The target, a short chain dehydrogenase from the Terrabacteria group: METTQKIALVTGGSRGLGRNSAIALSRKGIDVIVTYHTRKDEAESVVKEIEGNGRKAAALQLDAGDVSSFEAFESKLSNVHLEAFA

The starting antibody Fv: VH: QVQLQQSGAELARPGASVKLSCKATGYTFTDYIIQWVKQRPGQGMEWIGAINPYKGATRYTQKFKGKATLTADKSSSTAFMQLRSLASEDSAVYYCAREGSRMKKRDDTYWGQGTTLTVSS VL: QAVVTQESALTTSPGETVTLTCRSSTGAITEYNDVNWVQEKPDHLFTGLIGGISDRNPGVPARFSGSLIGDKAALTITGAQTEDEAIYFCALLYKDHWVFGGGTKLTVL

Folding the sequences together gives this model.
């Protein structure tokens, strides 16, 4: 059975423990999608660092306190999966 | 400078198949999704599906599964859509379009000029 | 199943500001959504105008802007010109595909 390239999704990946996890995963050869609520610039900085490790990355907005963001997030996740990982 | 050049008009009989092409220039073909859209007068615009040319992964709207097949040829930077079992409702103008890229942080889209397909009995 | 609704037709005059709207049957369109606007001129000439709700394509004149107004996406043309007479479609990313509105025919008299 062949395995496919995996993508890690790191919620709250723009800073703190989420950021550290995202970067560590990229050093292990894993492509990473990070989520942010309001700090897009911080999430993009993490993406840039992951790309500097030779991996693919994207930042997607997700507000866990606003259910209107859930369907939109899933739509964008599905779209970026086709673009980068499928 | 991004351009999508589609193949010329097609005339087909019911039951036949047709393969439409979309040649991309002015960018790296494998970096962007190509989507396909159907336009009929009075029916608006219908998204058919999309292909990632890098590995050939595809998505289709349910209506077009079994009707449309999307492929891509990296060496010629050309996306294709084959339509099978043609019927009169398949008469339409078909567009290819380059989607924006979430990976490259681009939101711009580019459209081909369309290919008119006429299915006549 | 998502249905995207646009005005069928609008009429404006050169120099006027006109706003076209885009509504989803699945709920409000919000800052979390992804909406594109595309212009169709005669002989099937399609030009991408706006992506990501508000991001203008390169080369698109500054009079075109995308925004949210209430629960809808909006395309505003500030200072409409006669060459803006066209059909305008919005498309909403929903689940794993794009859903197009029916298009708004804009007449500039």
């Amino acid at each position: 059975m062949e395995t496919t390239q995996k993508i890690a999704l790191v919620t709250g990946g723009s800073r703190g423990l989420g950021r550290n996890s995202a970067i560590a995963l990229s050093r292990k050869g894993i492509d990473v999608i990070v989520t942010y609520h309001t700090r897009k610039d911080e999430a993009e900085s993490v993406v840039k660092e992951i790309e500097g490790n030779g991996r693919k990355a994207a930042a997607l907005q997700l507000d866990a306190g606003d259910v209107s963001s859930f369907e939109a997030f899933e739509s964008k996740l599905s779209n970026v999966h086709l673009e980068a990982f499928a | 400078q991004v351009q999508l050049q589609q193949s010329g008009a097609e005339l087909a009989r019911p039951g036949a198949s047709v393969k439409l092409s979309c040649k991309a220039t002015g960018y790296t073909f494998t970096d962007y999704i190509i989507q396909w859209v159907k336009q009929r007068p009075g029916q608006g615009m219908e998204w058919i599906g999309a292909i990632n040319p890098y590995k050939g992964a595809t998505r289709y709207t349910q209506k077009f599964k079994g009707k449309a097949t999307l492929t891509a040829d990296k060496s010629s930077s050309t996306a294709f859509m084959q339509l099978r079992s043609l019927a009169s409702e398949d008469s339409a103008v078909y567009y290819c379009a380059r989607e924006g890229s979430r990976m490259k942080k681009r939101d711009d889209t580019y459209w081909g000029q369309g290919t008119t397909l006429t299915v006549s009995s | 199943q998502a249905v995207v609704t646009q005005e069928s037709a609008l009429t404006t005059s050169p120099g006027e500001t006109v706003t076209l709207t885009c509504r989803s049957s699945t709920g409000a369109i919000t800052e979390y959504n992804d909406v594109n606007w595309v212009q169709e001129k005669p002989d099937h000439l399609f030009t991408g105008l706006i992506g990501g709700i508000s991001d203008r394509n390169p080369g698109v004149p500054a009079r075109f802007s995308g925004s949210l107004i209430g629960d809808k996406a909006a395309l505003t043309i500030t200072g409409a010109q006669t060459e803006d007479e066209a059909i305008y479609f919005c498309a909403l990313l929903y689940k794993d595909h794009w859903v197009f509105g029916g298009g708004t025919k804009l007449t500039v008299l």

Antibody residues carry H: or L: for the heavy or light chain and are numbered sequentially along each. Target residues have no prefix.

The site centered on the target's helical stretch from S68 to F85. The light chain met its early part, around E71, S75 and K76, while the heavy chain covered V80, L82 and E83 and reached the strand residue A57. All structures here were computed, and each mutation's effect was inferred from the predicted interface rather than measured. Each mutant was built on and compared with the best design so far, called the template.

## Mutant 1: CDR-H2 and CDR-L1

H:N52H + L:E31H came out far behind the starting design in the prediction. H:N52 had hydrogen-bonded to the backbone of L82 and E83, whereas histidine lay against them and A86 without those bonds. Since L:31 stayed peripheral, the lost bonds were the likelier cause.

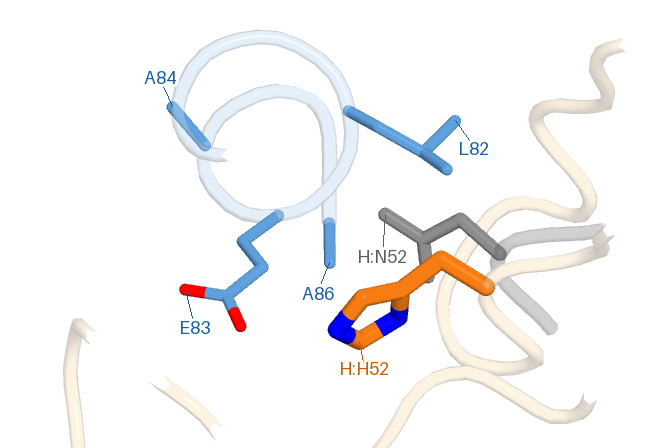
H:N52H near L82, E83 and A86, with the old side chain gray, the new one orange and target residues blue. Dashes in these pictures mark polar contacts in a single prediction; the discussion ignores those that don't recur across predictions.

## Mutant 2: CDR-H2 and CDR-H3

H:N52S + H:R102N was expected to help and became the template. The small serine kept the backbone bonds to L82 and E83. H:N102 gave up arginine's contacts along the helix and settled against L60, removing a positive charge from beside K76. Nearby, H:Y54 gained a hydrogen bond to K56, and H:K55 one to Q5. Relief of charge repulsion was a plausible benefit, though neither mutation was tested alone.

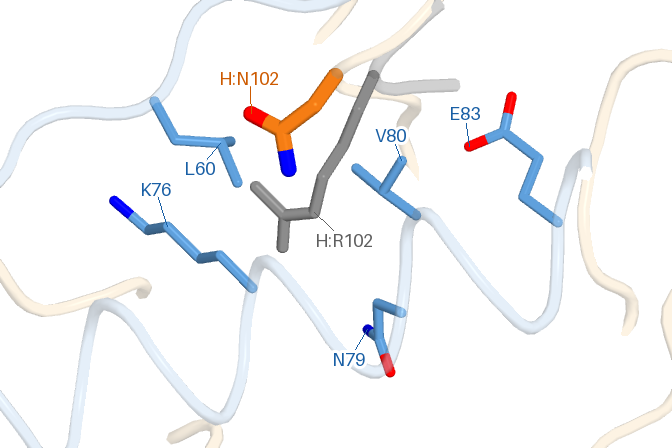
H:R102N with L60, K76, N79, V80 and E83.

## Mutant 3: A ring at H:102

The predicted effect of H:N102F + L:T30P was strongly negative. Phenylalanine left L60 for K76 and V80, and proline pressed against S68. Meanwhile L:Y32 lost D63, L:Y94 lost E71, and H:R59 lost its bond to N79. Either the bulky ring or the rigid proline may have unsettled these contacts.

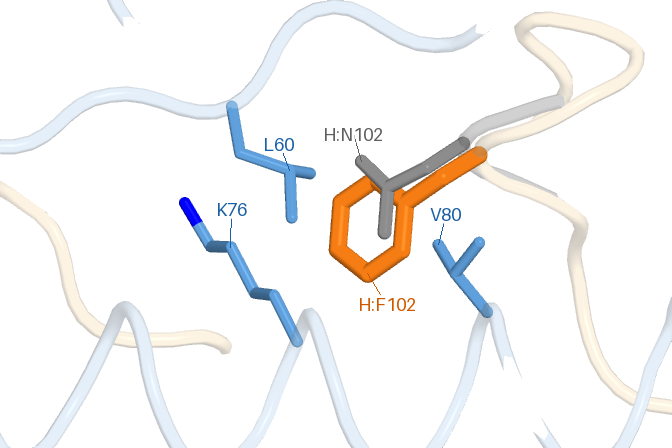
H:N102F with L60, K76 and V80.

## Mutant 4: Two heavy-chain aromatics

H:K55Y + H:M103F was expected to hurt badly. Tyrosine kept the bond to Q5 and spread over A84 to A86, while phenylalanine reached the target's I7 and I33. However, H:Y54 lost its hold on K56 and A84. The rings touched more of the target, but perhaps crowded a neighbor in doing so.

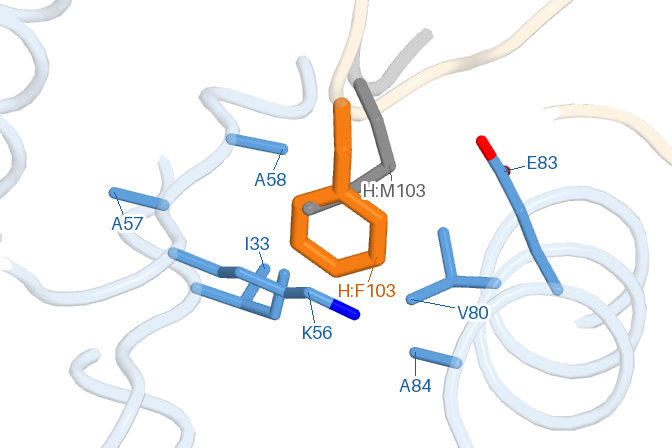
H:M103F among the target's I33, K56, A57, V80 and E83.

## Mutant 5: CDR-H1 and CDR-L3

H:D31Y + L:K95N fell far behind in the prediction, and the antibody could not be placed reliably on the target. In the template, H:D31 had only grazed E83, while L:K95 lay against E71 and bonded through its backbone to E71 and S75. Without a trustworthy structure, the cause remained open.

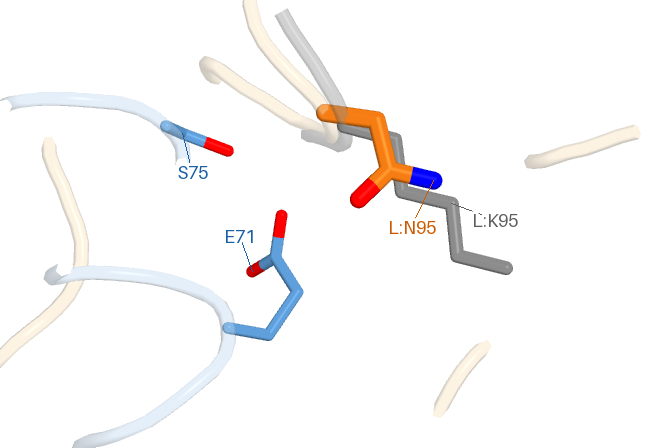
L:K95N near E71 and S75, with the mutant overlaid on the template's pose.

## Mutant 6: Two smaller side chains

H:Y54V + L:D96S left the prediction about level, so the template stayed. Valine gave up tyrosine's contacts with K56 and A84. Serine preserved aspartate's hydrogen bonds to S75 and S78, suggesting that they needed no negative charge, and L:Y32 gained a bond to D63. The mutations could have been individually harmless or could have offset each other.

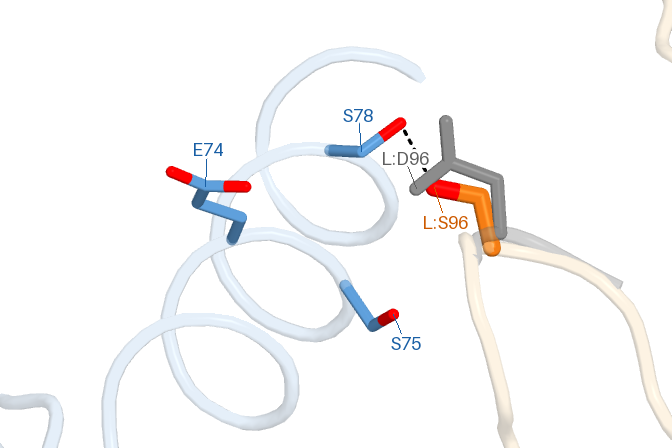
L:D96S beside E74, S75 and S78.

## Mutant 7: Histidine and arginine

For H:S52H + H:M103R, the predicted effect was large and negative. Histidine kept the bond to the E83 backbone but not the one to L82. Arginine lost methionine's contacts with A57, A58, V80 and F85 and lay against K56 and A84. A positive charge probably suited this largely nonpolar patch poorly, especially beside a lysine.

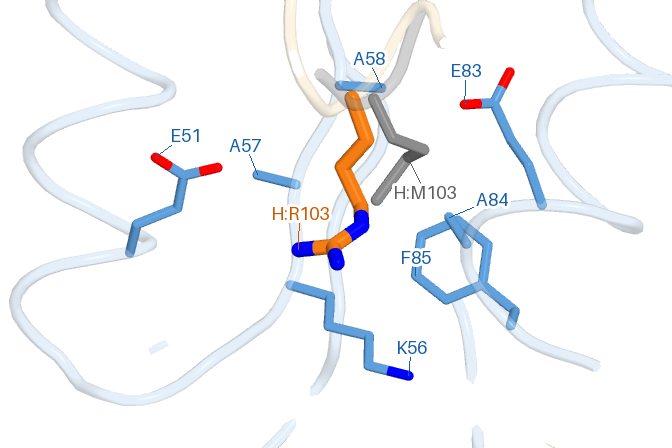
H:M103R with K56, A57, A58, E83 and A84.

## Mutant 8: Replacing two charges

H:R59H + L:E31Y was expected to hurt considerably. H:R59 had hydrogen-bonded to S78 and N79 and rested against L82, but histidine made no stable contact, presumably lacking arginine's reach. L:Y31 merely brushed Q61, as glutamate had, so suspicion fell mainly on the heavy-chain mutation.

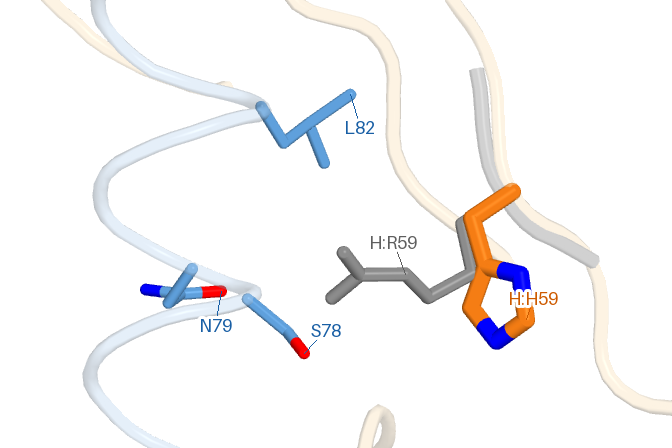
H:R59H with S78, N79 and L82.

## Mutant 9: Neighbors in CDR-H2

The prediction put H:A57L + H:T58Y far behind. Leucine added L82 to alanine's contact with A86, while H:58 stayed at the fringe. H:S52 and H:R59 fitted less closely against E83 and S78, respectively, and H:K55 lost its bond to Q5. The added bulk may have shifted the loop.

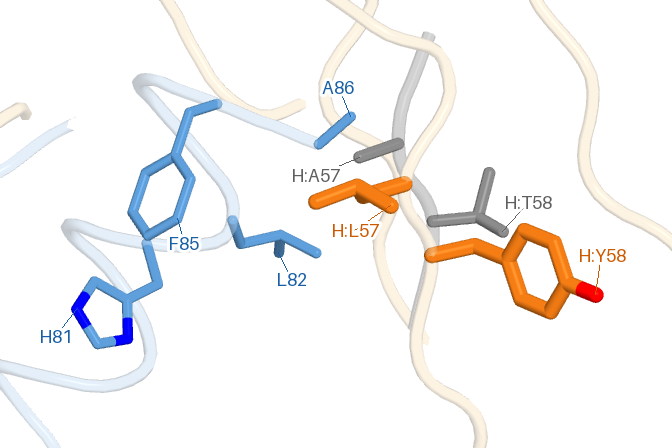
H:A57L + H:T58Y near H81, L82, F85 and A86.

## Mutant 10: CDR-H3 and CDR-L3

H:M103L + L:D96S came out ahead in the prediction, and both mutations entered the template. Leucine kept A57, V80 and E83 while releasing A58, A84 and F85, and serine again held S75 and S78. H:K105 gained a hydrogen bond to the A57 backbone. A compact hydrophobic residue may have let CDR-H3 sit better against the strand, but serine's share could not be separated, since its earlier appearance was also in a pair.

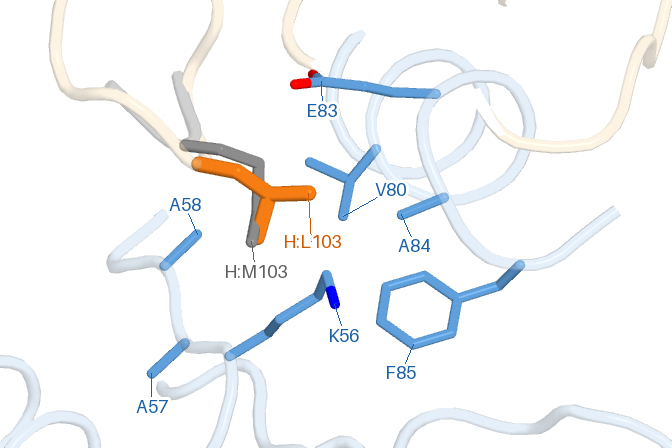
H:M103L among A57, A58, V80, E83 and F85.

## Mutant 11: Tryptophan and glutamine

H:K105W + L:Y32Q had a strongly negative predicted effect against the new template. H:K105 had formed a salt bridge with E51 as well as its bond to A57, and tryptophan traded both for contacts with K40, E44 and A59. Glutamine bonded to Q61 but lost tyrosine's contact with D63. Either loss could have mattered.

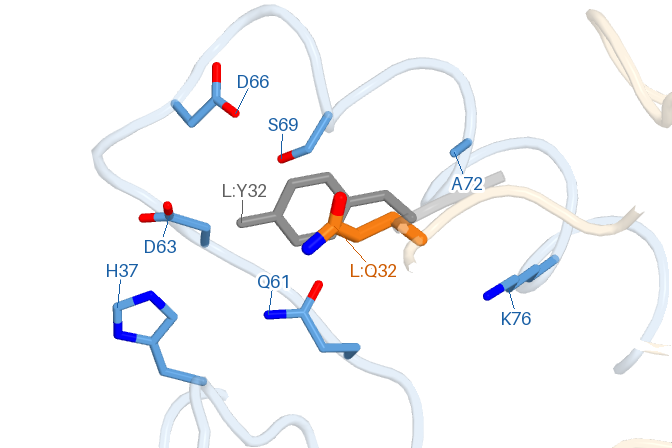
L:Y32Q with Q61, D63, S69 and K76.

## Mutant 12: Tyrosine and arginine

H:K105Y + L:Y32R was expected to hurt greatly. Tyrosine at H:105 found no lasting partner. Arginine bonded to Q61 and stayed against S69, but lost D63 and the backbone bond to K76. As in mutant 11, a charge pair and a broad aromatic contact disappeared together, so their costs could not be told apart.

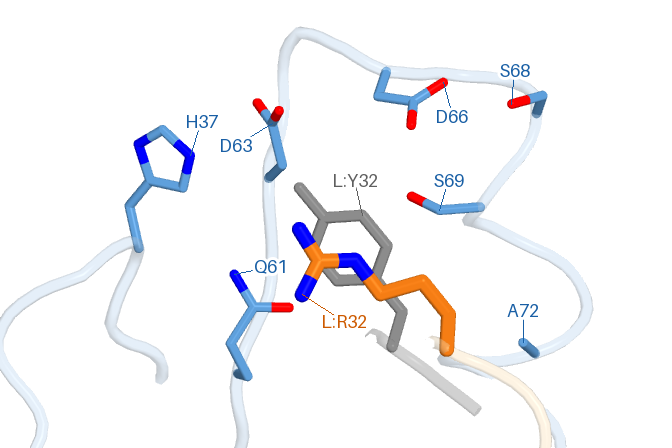
L:Y32R with Q61, D63, D66 and S69.

## Mutant 13: Near the target's C-terminus

H:K55Y + H:A57N trailed by a wide margin in the prediction. Tyrosine again covered Q5 and A84 to A86, and asparagine added a bond to the F85 backbone. H:Y54 lost K56 and A84, as in mutant 4. Mutant 6 had tolerated that loss, however, so the contacts did not fully explain the result.

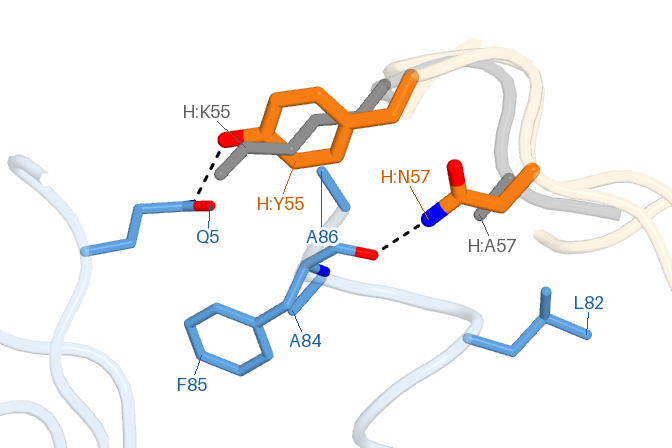
H:K55Y + H:A57N near Q5, A84, F85 and A86.

## Mutant 14: Valine and glycine

With H:A57V + L:L93G, the predicted effect was sharply negative. Valine touched both L82 and A86, as leucine had in mutant 9. Glycine removed the side chain that had rested on S75, possibly leaving a gap and loosening CDR-L3, although extra bulk at H:57 could also have contributed.

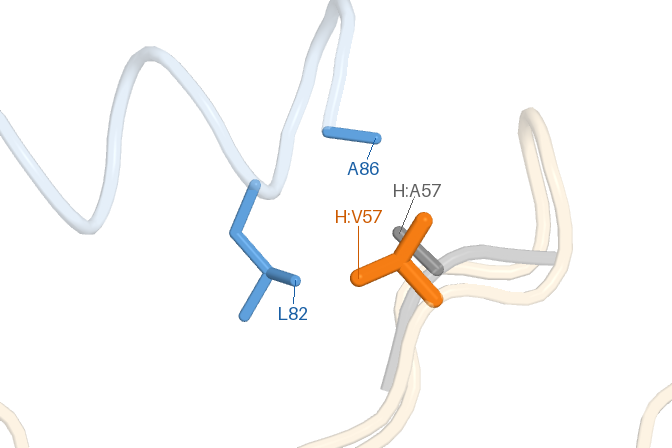
H:A57V beside L82 and A86.

## Mutant 15: Two branched side chains

H:Y54V + L:S96T came out far behind in the prediction. Valine again lost the bond to K56, and threonine only skimmed S75, S78 and N79, without serine's hydrogen bonds. Because H:Y54V had been tolerated alongside serine in mutant 6, threonine was the stronger suspect. Its extra methyl group may have spoiled the bonding geometry.

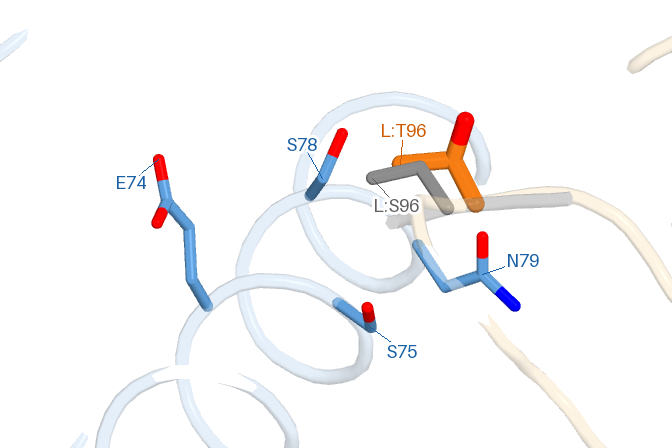
L:S96T with S75, S78 and N79.

## Mutant 16: Replacing two tyrosines

H:Y54G + L:Y32I was expected to hurt substantially. Glycine had no steady contact with the target, and H:N102 lost L60. Isoleucine kept Q61, D63 and the backbone bond to K76, but exchanged S69 for A72. A more flexible CDR-H2 or the poorer fit of a branched side chain in place of a flat ring could have been responsible.

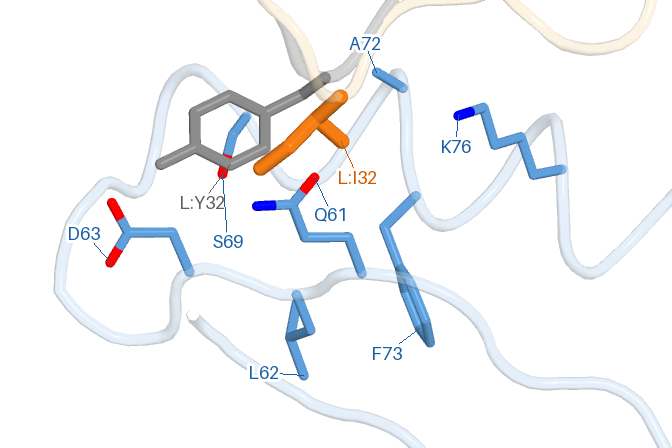
L:Y32I with Q61, D63, S69, A72 and K76.

## Mutant 17: CDR-H2 and CDR-L3

The predicted effect of H:S52L + L:Y94N was heavily negative. Leucine lay against L82 and E83 but had no hydroxyl to bond to the E83 backbone, and nearby H:Y54 lost its contacts. Asparagine replaced the ring's contact with E71 by a hydrogen bond. The result fitted a preference for a small polar residue at H:52, without isolating it.

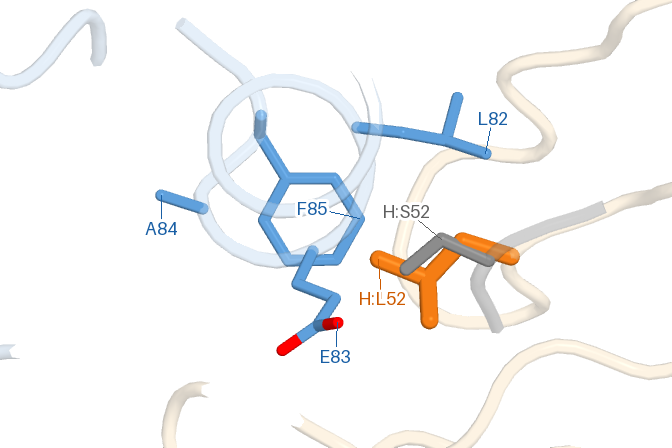
H:S52L beside L82, E83 and A84.

## Mutant 18: CDR-H3 and CDR-L1

H:S101L + L:Y32A landed far behind in the prediction. Leucine exchanged serine's hydrogen bond to E83 for a nonpolar contact with V80. Alanine retained S69 and the backbone bond to K76 but no longer reached Q61 or D63. Each mutation removed a plausible anchor.

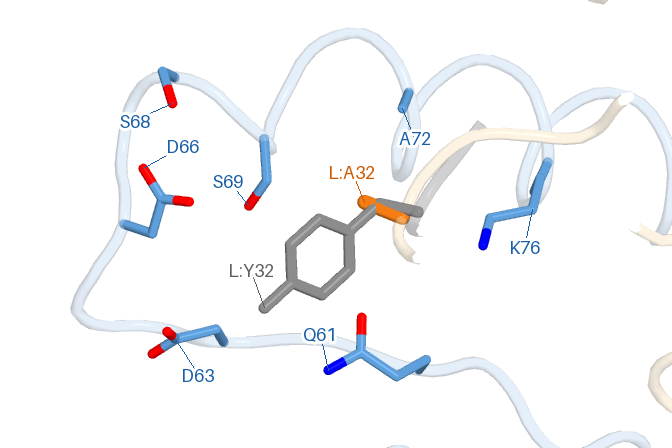
L:Y32A with Q61, D63, S69 and K76.

## What this target wants

The best design was mutant 10, carrying H:N52S + H:R102N + H:M103L + L:D96S. It came out far ahead of the start in the prediction, with a confidently modelled interface.

Its sequence: VH: QVQLQQSGAELARPGASVKLSCKATGYTFTDYIIQWVKQRPGQGMEWIGAISPYKGATRYTQKFKGKATLTADKSSSTAFMQLRSLASEDSAVYYCAREGSNLKKRDDTYWGQGTTLTVSS VL: QAVVTQESALTTSPGETVTLTCRSSTGAITEYNDVNWVQEKPDHLFTGLIGGISDRNPGVPARFSGSLIGDKAALTITGAQTEDEAIYFCALLYKSHWVFGGGTKLTVL

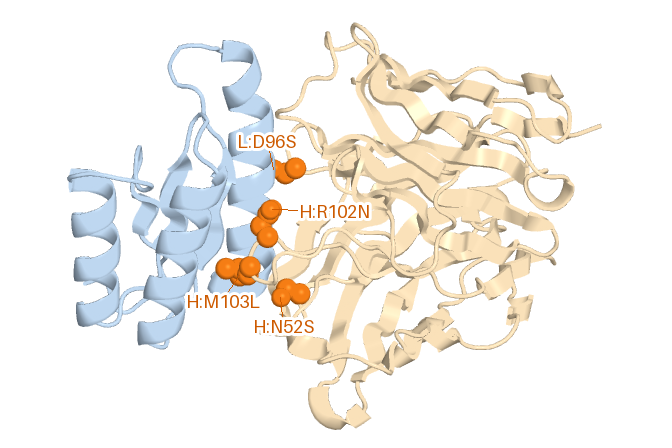
The final complex, with the target pale blue, the antibody pale orange and side chains that differ from the start as orange spheres.

Because mutations came in pairs, the preferences at single positions remained inferences. Along the helix, the predictions favored polar side chains sized to make hydrogen bonds: serines at H:52 and H:101 for E83, a long arginine at H:59 for S78 and N79, and serine at L:96 for S75 and S78. L:L93, L:Y94 and L:K95 covered E71 and S75, while H:I33 lay against L82 and E83.

Toward the strand, they favored a neutral asparagine at H:102 beside L60, a compact hydrophobic leucine at H:103 between A57 and V80, a lysine at H:105 to pair with E51, and a tyrosine at L:32 spanning Q61, D63 and S69.

They disfavored designs with a positive charge near K76 or at H:103, rings at H:102 or H:103, threonine at L:96, or extra bulk at H:52, H:55 or H:57. Larger side chains often touched more of the target, but the predictions favored a close fit that left neighboring hydrogen bonds in place.